# Minibinder substitutions against a Bacteroidota PIN family toxin

The target is a putative toxin-antitoxin system toxin component, PIN family, from Bacteroidota.

Target sequence: MKKSKCFVLDTNVIVSGILFPNSVPALAIKKAFNTGKVIVSEETMKELTRILSDNRFDKYVSFAKRQVFLLNFENVSEIVEHIDNVKLSRDPNDDKFLSLANSGKASAIITGDSDLLTLHPFGKIQIITPVEFLEKF

Starting binder: MVRYKLKGLIIEREERGDVVVETLEAEKGIYKLRVVLVFKKNKPEPEVHILARKFKPSDKKEFFKIAKKASLKNIEETVDKLADLFEKKIK

Structure prediction before any mutation:
């Protein structure tokens, strides 16, 4: 399959995938990288870094493994440097995923967040769960 | 966690039992360097992981050679060398 599609993963999907490597979120992350490009922005990477640096996750995945994951995740992802901000969700913190997906012309945002999911369809961009992503792609 | 700046780099050190993680980060314009060094008890050399956004592969190899020689005793010297190389390569 050609890698022509772009995907946005929300932060909770990424965190869940790291914490539970055989989970549906983990499978969705793997499929996203195998079937297309994962895109990120400075703002989404900053949030992910902050969350994964928190010591509350020490009992699930070591700090070292989380830091190595962050570095590798950013390294294999494609950064979208020019972001046209949107303000569409009930939670302003979720607008960064919409802005990223719109600016990067993503095929899908993969999320479990009901505030984002209720915005589906977002133009040509699908907003779907990890389960739906695994089924559809 | 200990976080500080040295020669424009942000350095974070975190200790967890017999593992020490040093994260070094520099960012200027479109360039980003991030080095994660994992020091384990009874291992003289660290695990080295490098992100070198917008740098040539040869530049990344130079960063790696410096980082691989890091030790907990010489970490400030390693940071100095990485900072100097970063500034040299972005000019």
């Amino acid at each position: 399959m050609k890698k022509s599609k772009c995907f946005v993963l929300d932060t909770n999907v990424i965190v869940s995938g790291i914490l539970f490597p055989n989970s549906v979120p983990a499978l969705a992350i793997k499929k996203a990288f195998n079937t297309g490009k994962v895109i990120v922005s400075e703002e989404t990477m900053k949030e992910l870094t902050r969350i994964l640096s928190d010591n509350r996750f020490d009992k699930y995945v070591s700090f070292a493994k989380r830091q190595v994951f962050l570095l590798n995740f950013e390294n294999v992802s494609e950064i979208v440097e020019h972001i046209d901000n949107v303000k569409l969700s009930r939670d302003p913190n979720d607008d960064k995923f919409l802005s990223l997906a719109n600016s990067g012309k993503a095929s899908a945002i993969i999320t479990g967040d009901s505030d984002l999911l209720t915005l589906h369809p977002f133009g040509k961009i699908q907003i779907i769960t990890p389960v739906e992503f695994l089924e559809k792609f | 966690m200990v976080r500080y700046k040295l020669k424009g780099l942000i350095i974070e050190r975190e200790e967890r039992g017999d593992v020490v993680v040093e994260t070094l980060e520099a960012e200027k314009g479109i360039y980003k360097l991030r080095v994660v060094l994992v020091f384990k008890k009874n291992k003289p050399e660290p695990e080295v992981h490098i992100l070198a956004r917008k740098f040539k592969p040869s530049d990344k190899k130079e960063f790696f050679k410096i980082a691989k020689k890091a030790s907990l005793k010489n970490i400030e010297e390693t940071v100095d060398k990485l900072a100097d190389l970063f500034e040299k390569k972005i000019k």

All structures and binding effects described here are computed, and none is measured.

## Trial 1: E14I

One would expect the E14I variant to bind the target more weakly than the incumbent, the best design so far. On the binder's second strand, E14 rests against target F63, and isoleucine keeps that contact. Nearby, binder R16 stops packing against target D58 but also moves away from the like charge of target R66. These mixed changes do not clearly explain the decline.

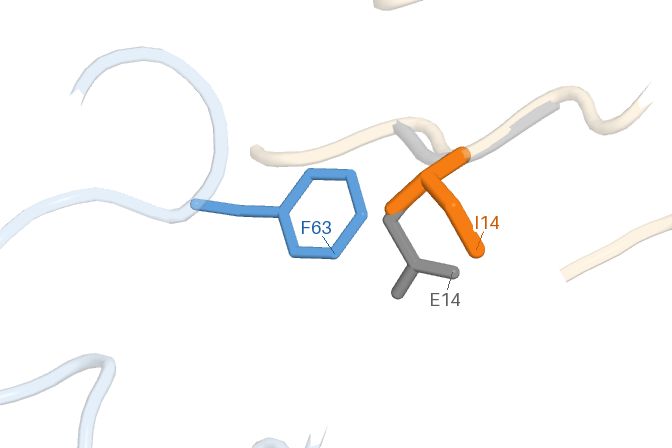
E14I beside target F63, with the old side chain gray, the new one orange and target residues blue. The close-ups each come from a single predicted structure, whose polar contacts are dashed; the text counts only contacts that most of the models share.

## Trial 2: R16K

When R16K is introduced into the incumbent, predicted binding is essentially unchanged. Lysine keeps this second-strand position's salt bridge to target D58, while giving up both the packing against it and the unfavorable proximity to target R66. The two effects may cancel. The incumbent stays.

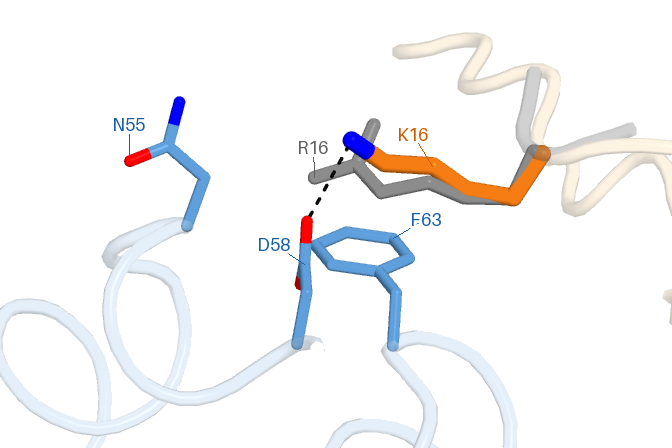
R16K with target N55, D58 and F63.

## Trial 3: V21I

The binder with V21I is expected to bind far less avidly than the incumbent. V21, on the third strand, lies against target F63 and A64. With isoleucine, no reliable bound arrangement emerges, which suggests there is little room here for an extra carbon.

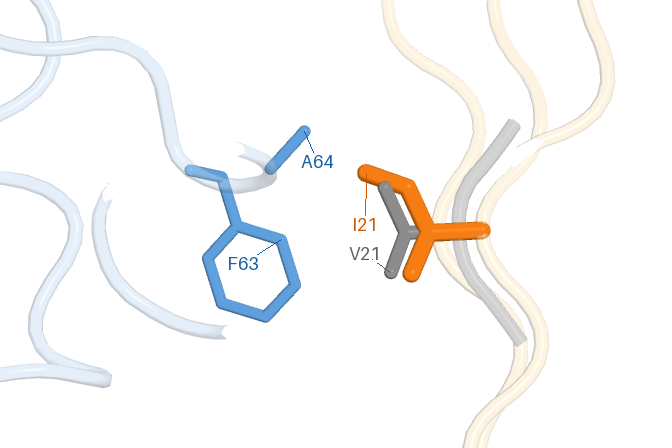
V21I with target F63 and A64.

## Trial 4: E14I, R34F and H49V

The predicted effect of E14I, R34F and H49V together is much weaker binding. In the incumbent, E14 touches target F63, R34 on the fourth strand grazes target T49, L70 and L71, and H49 on the fifth meets target V68 and L71. The variant cannot be placed on the target with confidence. Three polar side chains become hydrophobic at once, and the size of the drop cannot be assigned to any one of them.

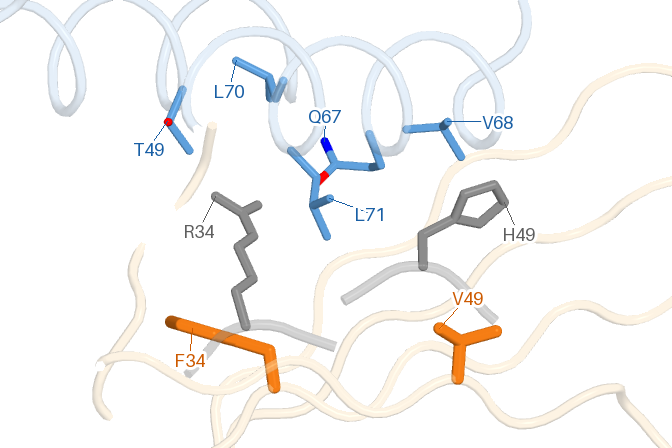
R34F and H49V laid onto the earlier design's pose, with target T49, Q67, V68, L70 and L71.

## Trial 5: R53Y

Against the incumbent, R53Y is predicted to give a poorer binder. R53, on the fifth strand, forms a salt bridge with target E74 and leans on target I79. Tyrosine keeps the I79 contact and adds packing and a hydrogen bond to target E81, but loses the salt bridge. Binder R16 also stops packing against target D58. A positive charge probably suits this acidic patch better than a neutral ring.

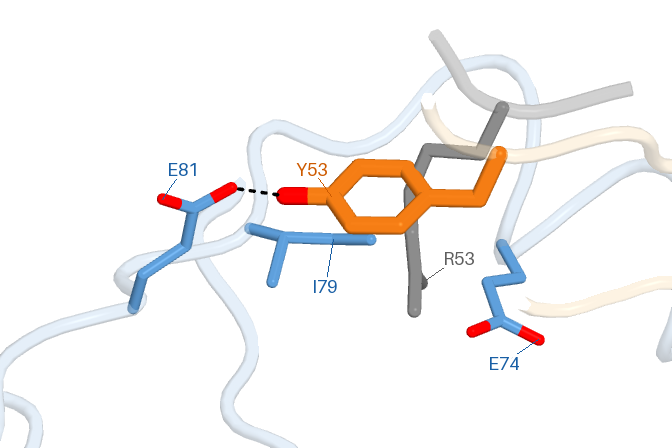
R53Y with target E74, I79 and E81.

## Trial 6: L51F

One would expect the L51F variant to bind far more weakly than the incumbent. L51, also on the fifth strand, fits against L71, E74 and N75 of a target helix. With phenylalanine, the binding mode becomes uncertain, perhaps because the larger, rigid ring holds the binder's sheet off that helix.

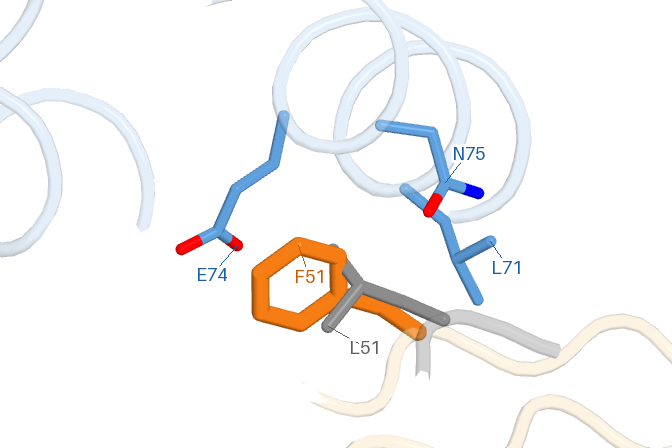
L51F with target L71, E74 and N75.

## Trial 7: R34A

When R34A is introduced, predicted binding is greatly weakened. Binder R34 only brushes target T49, L70 and L71, yet alanine leaves no dependable model of the complex. Such light contacts do not explain so large a loss, though the side chain's length or charge may matter.

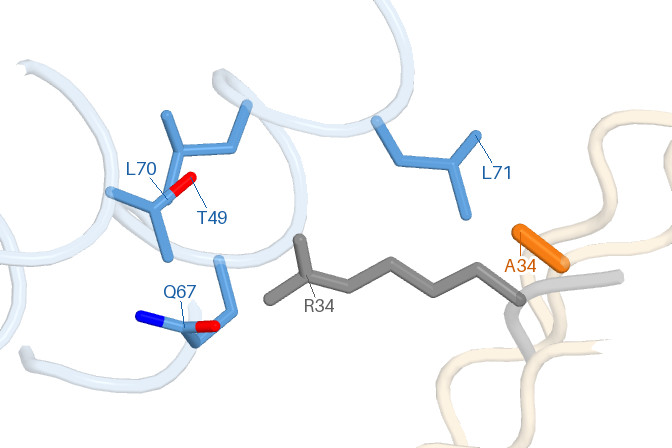
R34A with target T49, Q67, L70 and L71.

## Trial 8: K40D

The binder with K40D is expected to bind more avidly than the incumbent. Neither residue at this loop position makes lasting contact with the target, and binder R16 loses its packing against target D58, so the contacts do not account for the gain. The charge reversal might act through the loop's shape or longer-range electrostatics. K40D is carried forward.

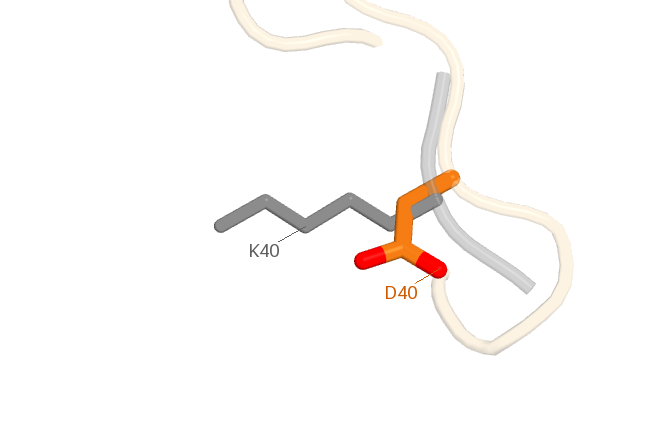
K40D, with no target residue close enough to draw.

## Trial 9: R16K

The computed effect of R16K, now alongside binder D40, is much weaker binding. In this incumbent, R16 both pairs with target D58 and lies against target F63, and lysine keeps only the salt bridge. Binder V21 also loses contact with target Q67, and binder R34 loses its salt bridge to target E74. The same substitution is neutral in trial 2, so its cost appears to depend on the surrounding design.

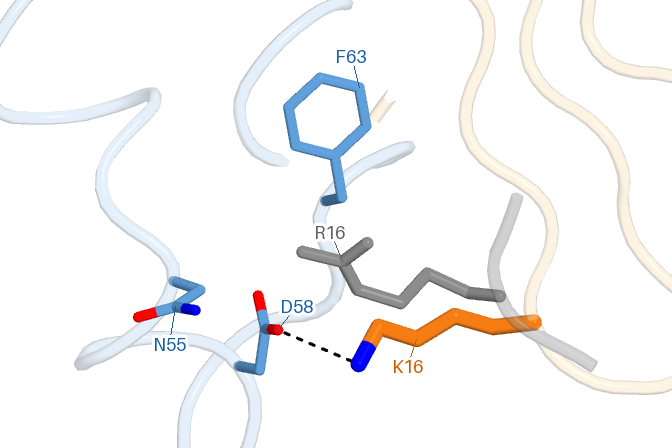
R16K with target N55, D58 and F63.

## Trial 10: I75L

Against the incumbent, I75L is predicted to leave binding about the same. The position is in the binder's second helix, where neither of these similar hydrophobic residues engages the target steadily. The incumbent stays.

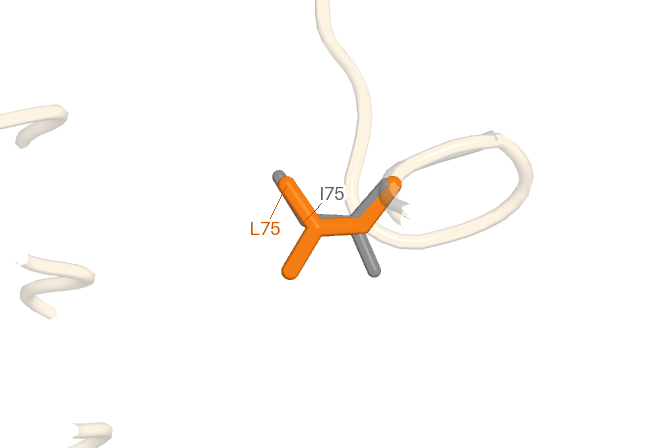
I75L, with no target residue close enough to draw.

## Trial 11: Y4R, R16K and E45S

One would expect the variant with Y4R, R16K and E45S to bind more weakly than the incumbent. Binder positions 4, on the first strand, and 45, in a loop, have no persistent target contact before or after. K16 again keeps target D58 but loses F63, and binder E14 approaches the like charge of D58. Binder R34 trades its salt bridge to target E74 for a hydrogen bond to target Q67, against which binder V36 now packs in place of V21. The losses resemble trial 9, although no single substitution can be blamed.

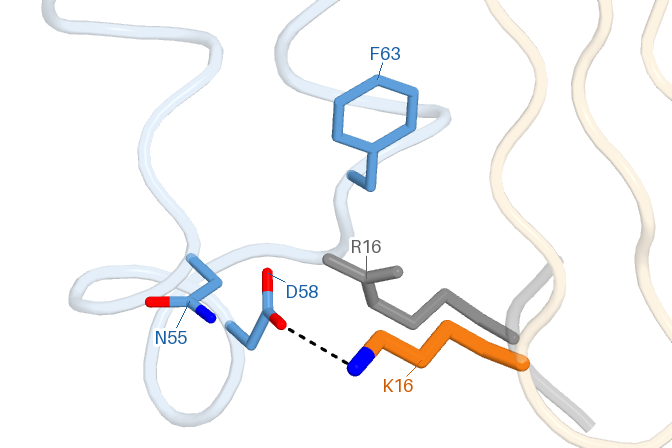
R16K with target N55, D58 and F63.

## Trial 12: R34K

When R34K is introduced, predicted binding improves. In this incumbent, R34 lies against target L71 and forms a salt bridge with target E74, and lysine retains only the L71 contact. Elsewhere, binder R16 regains packing against target D58, and binder E27 moves away from the like charge of target E42. Lysine, still long and positive but slimmer, may let the sheet settle more favorably. R34K is carried forward.

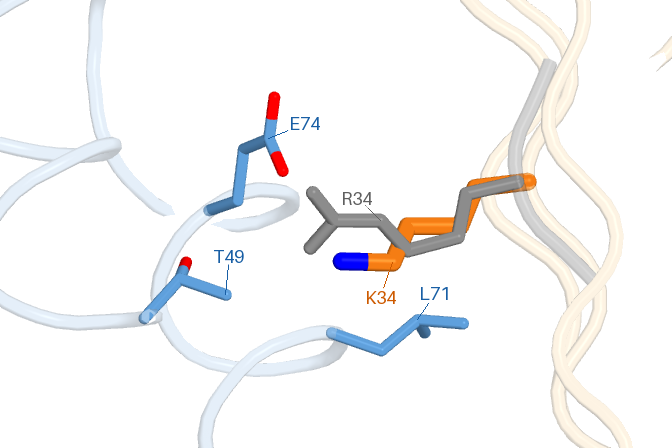
R34K with target T49, L71 and E74.

## Trial 13: R16K, K34R and V38I

The binder with R16K, K34R and V38I is expected to bind less avidly than the incumbent. K16 keeps the salt bridge to target D58 but no longer packs against D58 or F63. R34 exchanges contact with target L71 for a hydrogen bond to target Q67, while position 38, on the fourth strand, still touches target A64. Binder M1 gains contact with target F63, but binder V21 leaves Q67, and binder E14 and E27 approach the like charges of target D58 and E42. Lost packing and added repulsion may both contribute.

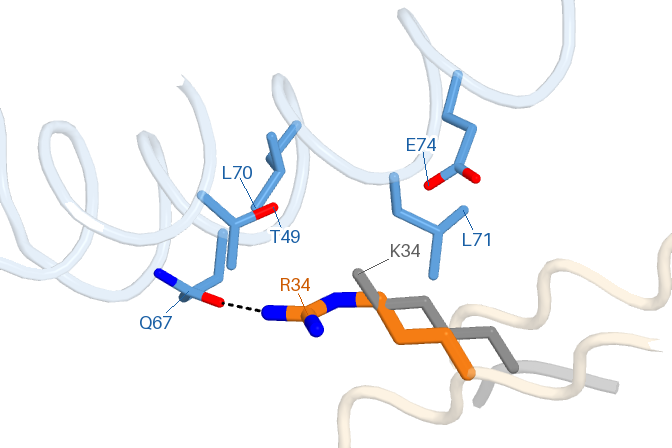
K34R with target T49, Q67, L70, L71 and E74.

## Trial 14: E25K, K34R and V38I

The predicted effect of E25K, K34R and V38I together is weaker binding. Position 25, on the binder's third strand, has no stable target contact either way, and I38 still meets target A64. R34 gains the salt bridge to target E74 but loses contact with L71. Again binder V21 leaves target Q67 and binder E27 nears target E42. The decline is consistent with trial 12's preference for lysine at 34, though K34R is not isolated here.

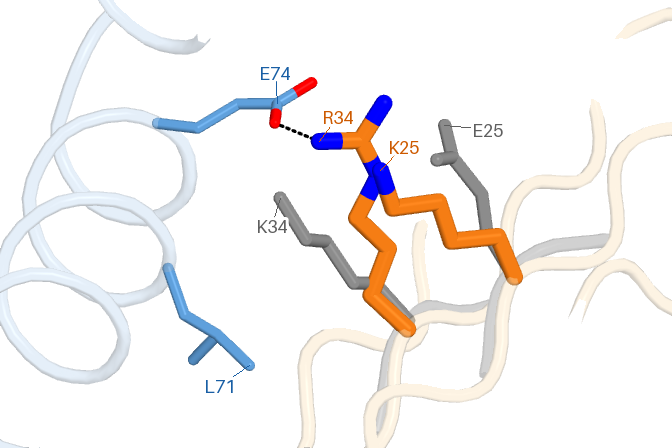
K34R and E25K with target L71 and E74.

## Trial 15: V38I

Against the incumbent, V38I alone is predicted to leave binding about the same. Both side chains rest on target A64, so this site seems to accept the extra carbon that binder position 21 does not. V38I is thus an unlikely sole cause of the previous two declines. The incumbent stays.

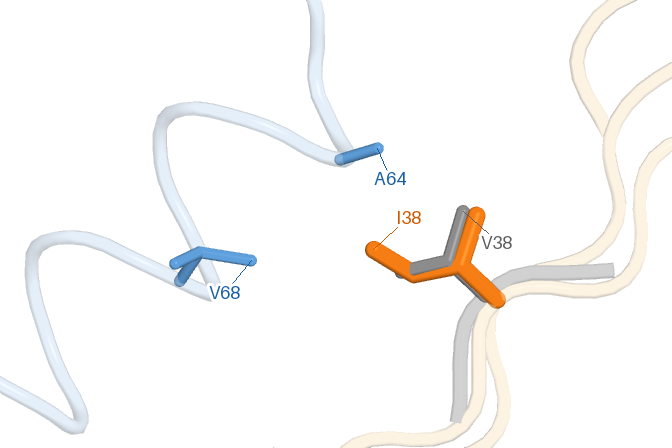
V38I with target A64 and V68.

## Trial 16: R16K, E22F and A26P

One would expect the variant with R16K, E22F and A26P to bind more tightly than the incumbent. K16 keeps both the salt bridge to target D58 and the contact with F63. It stops packing against D58 and gains a hydrogen bond to target N55, although it sits near the like charge of target R66.

Binder positions 22, on the third strand, and 26, in a loop, make no steady target contact before or after. However, binder V19 takes over from V21 against target F63 and A64, and binder E25 approaches the like charge of target E42. This suggests that the third strand shifts, perhaps reshaped by the phenylalanine and proline. Credit belongs to the combination, and all three substitutions are carried forward.

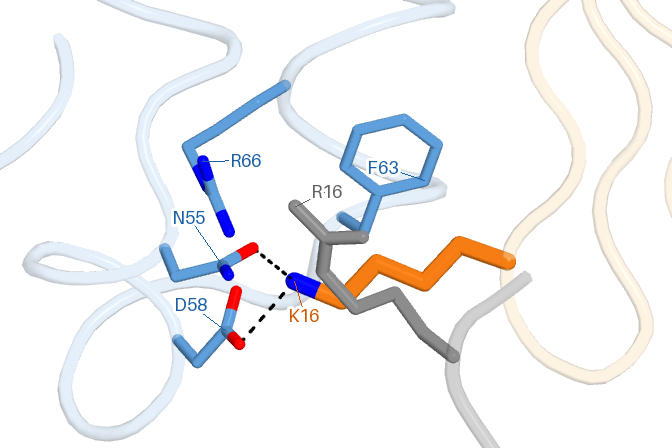
R16K with target N55, D58, F63 and R66, with the old binder laid onto the new pose.

## Trial 17: I50V

When I50V is introduced, predicted binding is essentially unchanged. Both residues at this fifth-strand position only skim target L71, so removing a carbon probably costs little. The incumbent stays.

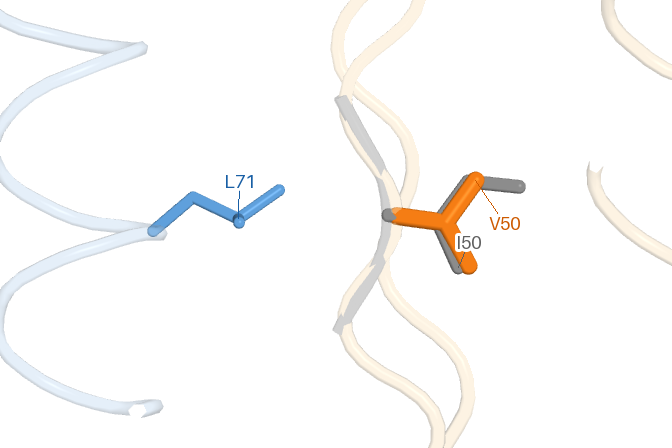
I50V with target L71.

## Final design

The best design is that of trial 16, carrying R16K, E22F, A26P, R34K and K40D. It is predicted to bind far better than the starting binder, with a confidently modelled interface.

Final binder: MVRYKLKGLIIEREEKGDVVVFTLEPEKGIYKLKVVLVFDKNKPEPEVHILARKFKPSDKKEFFKIAKKASLKNIEETVDKLADLFEKKIK

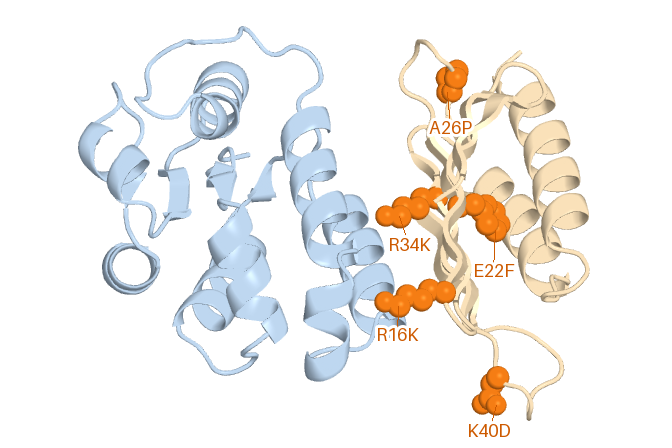
The final complex, with the target pale blue, the binder pale orange and the side chains that differ from the start as orange spheres.

## What the target wants

The predictions favor a sheet of mostly compact side chains laid along the target's helical surface from F63 to N75. Binder V19 covers target F63 and A64, V21 meets Q67, V36 spans Q67 and L71, and valine or isoleucine at 38 meets A64. Binder H49 and L51 continue the packing over target V68, L71, E74 and N75. At binder position 34, beside target L71, lysine is favored over arginine.

Around this patch, the predictions favor positive charges. Binder K32 and R53 pair with target E74, R53 also with E42, and K54 with E81. Binder position 16 pairs with target D58, and lysine there accompanies a gain only together with F22 and P26, when it also reaches target F63 and N55. Aspartate at binder position 40 is favored despite making no steady contact.

The substitutions to avoid in the binder, on these predictions, are isoleucine at 21, phenylalanine at 51 and alanine at 34, and, less severely, isoleucine at 14 and tyrosine at 53.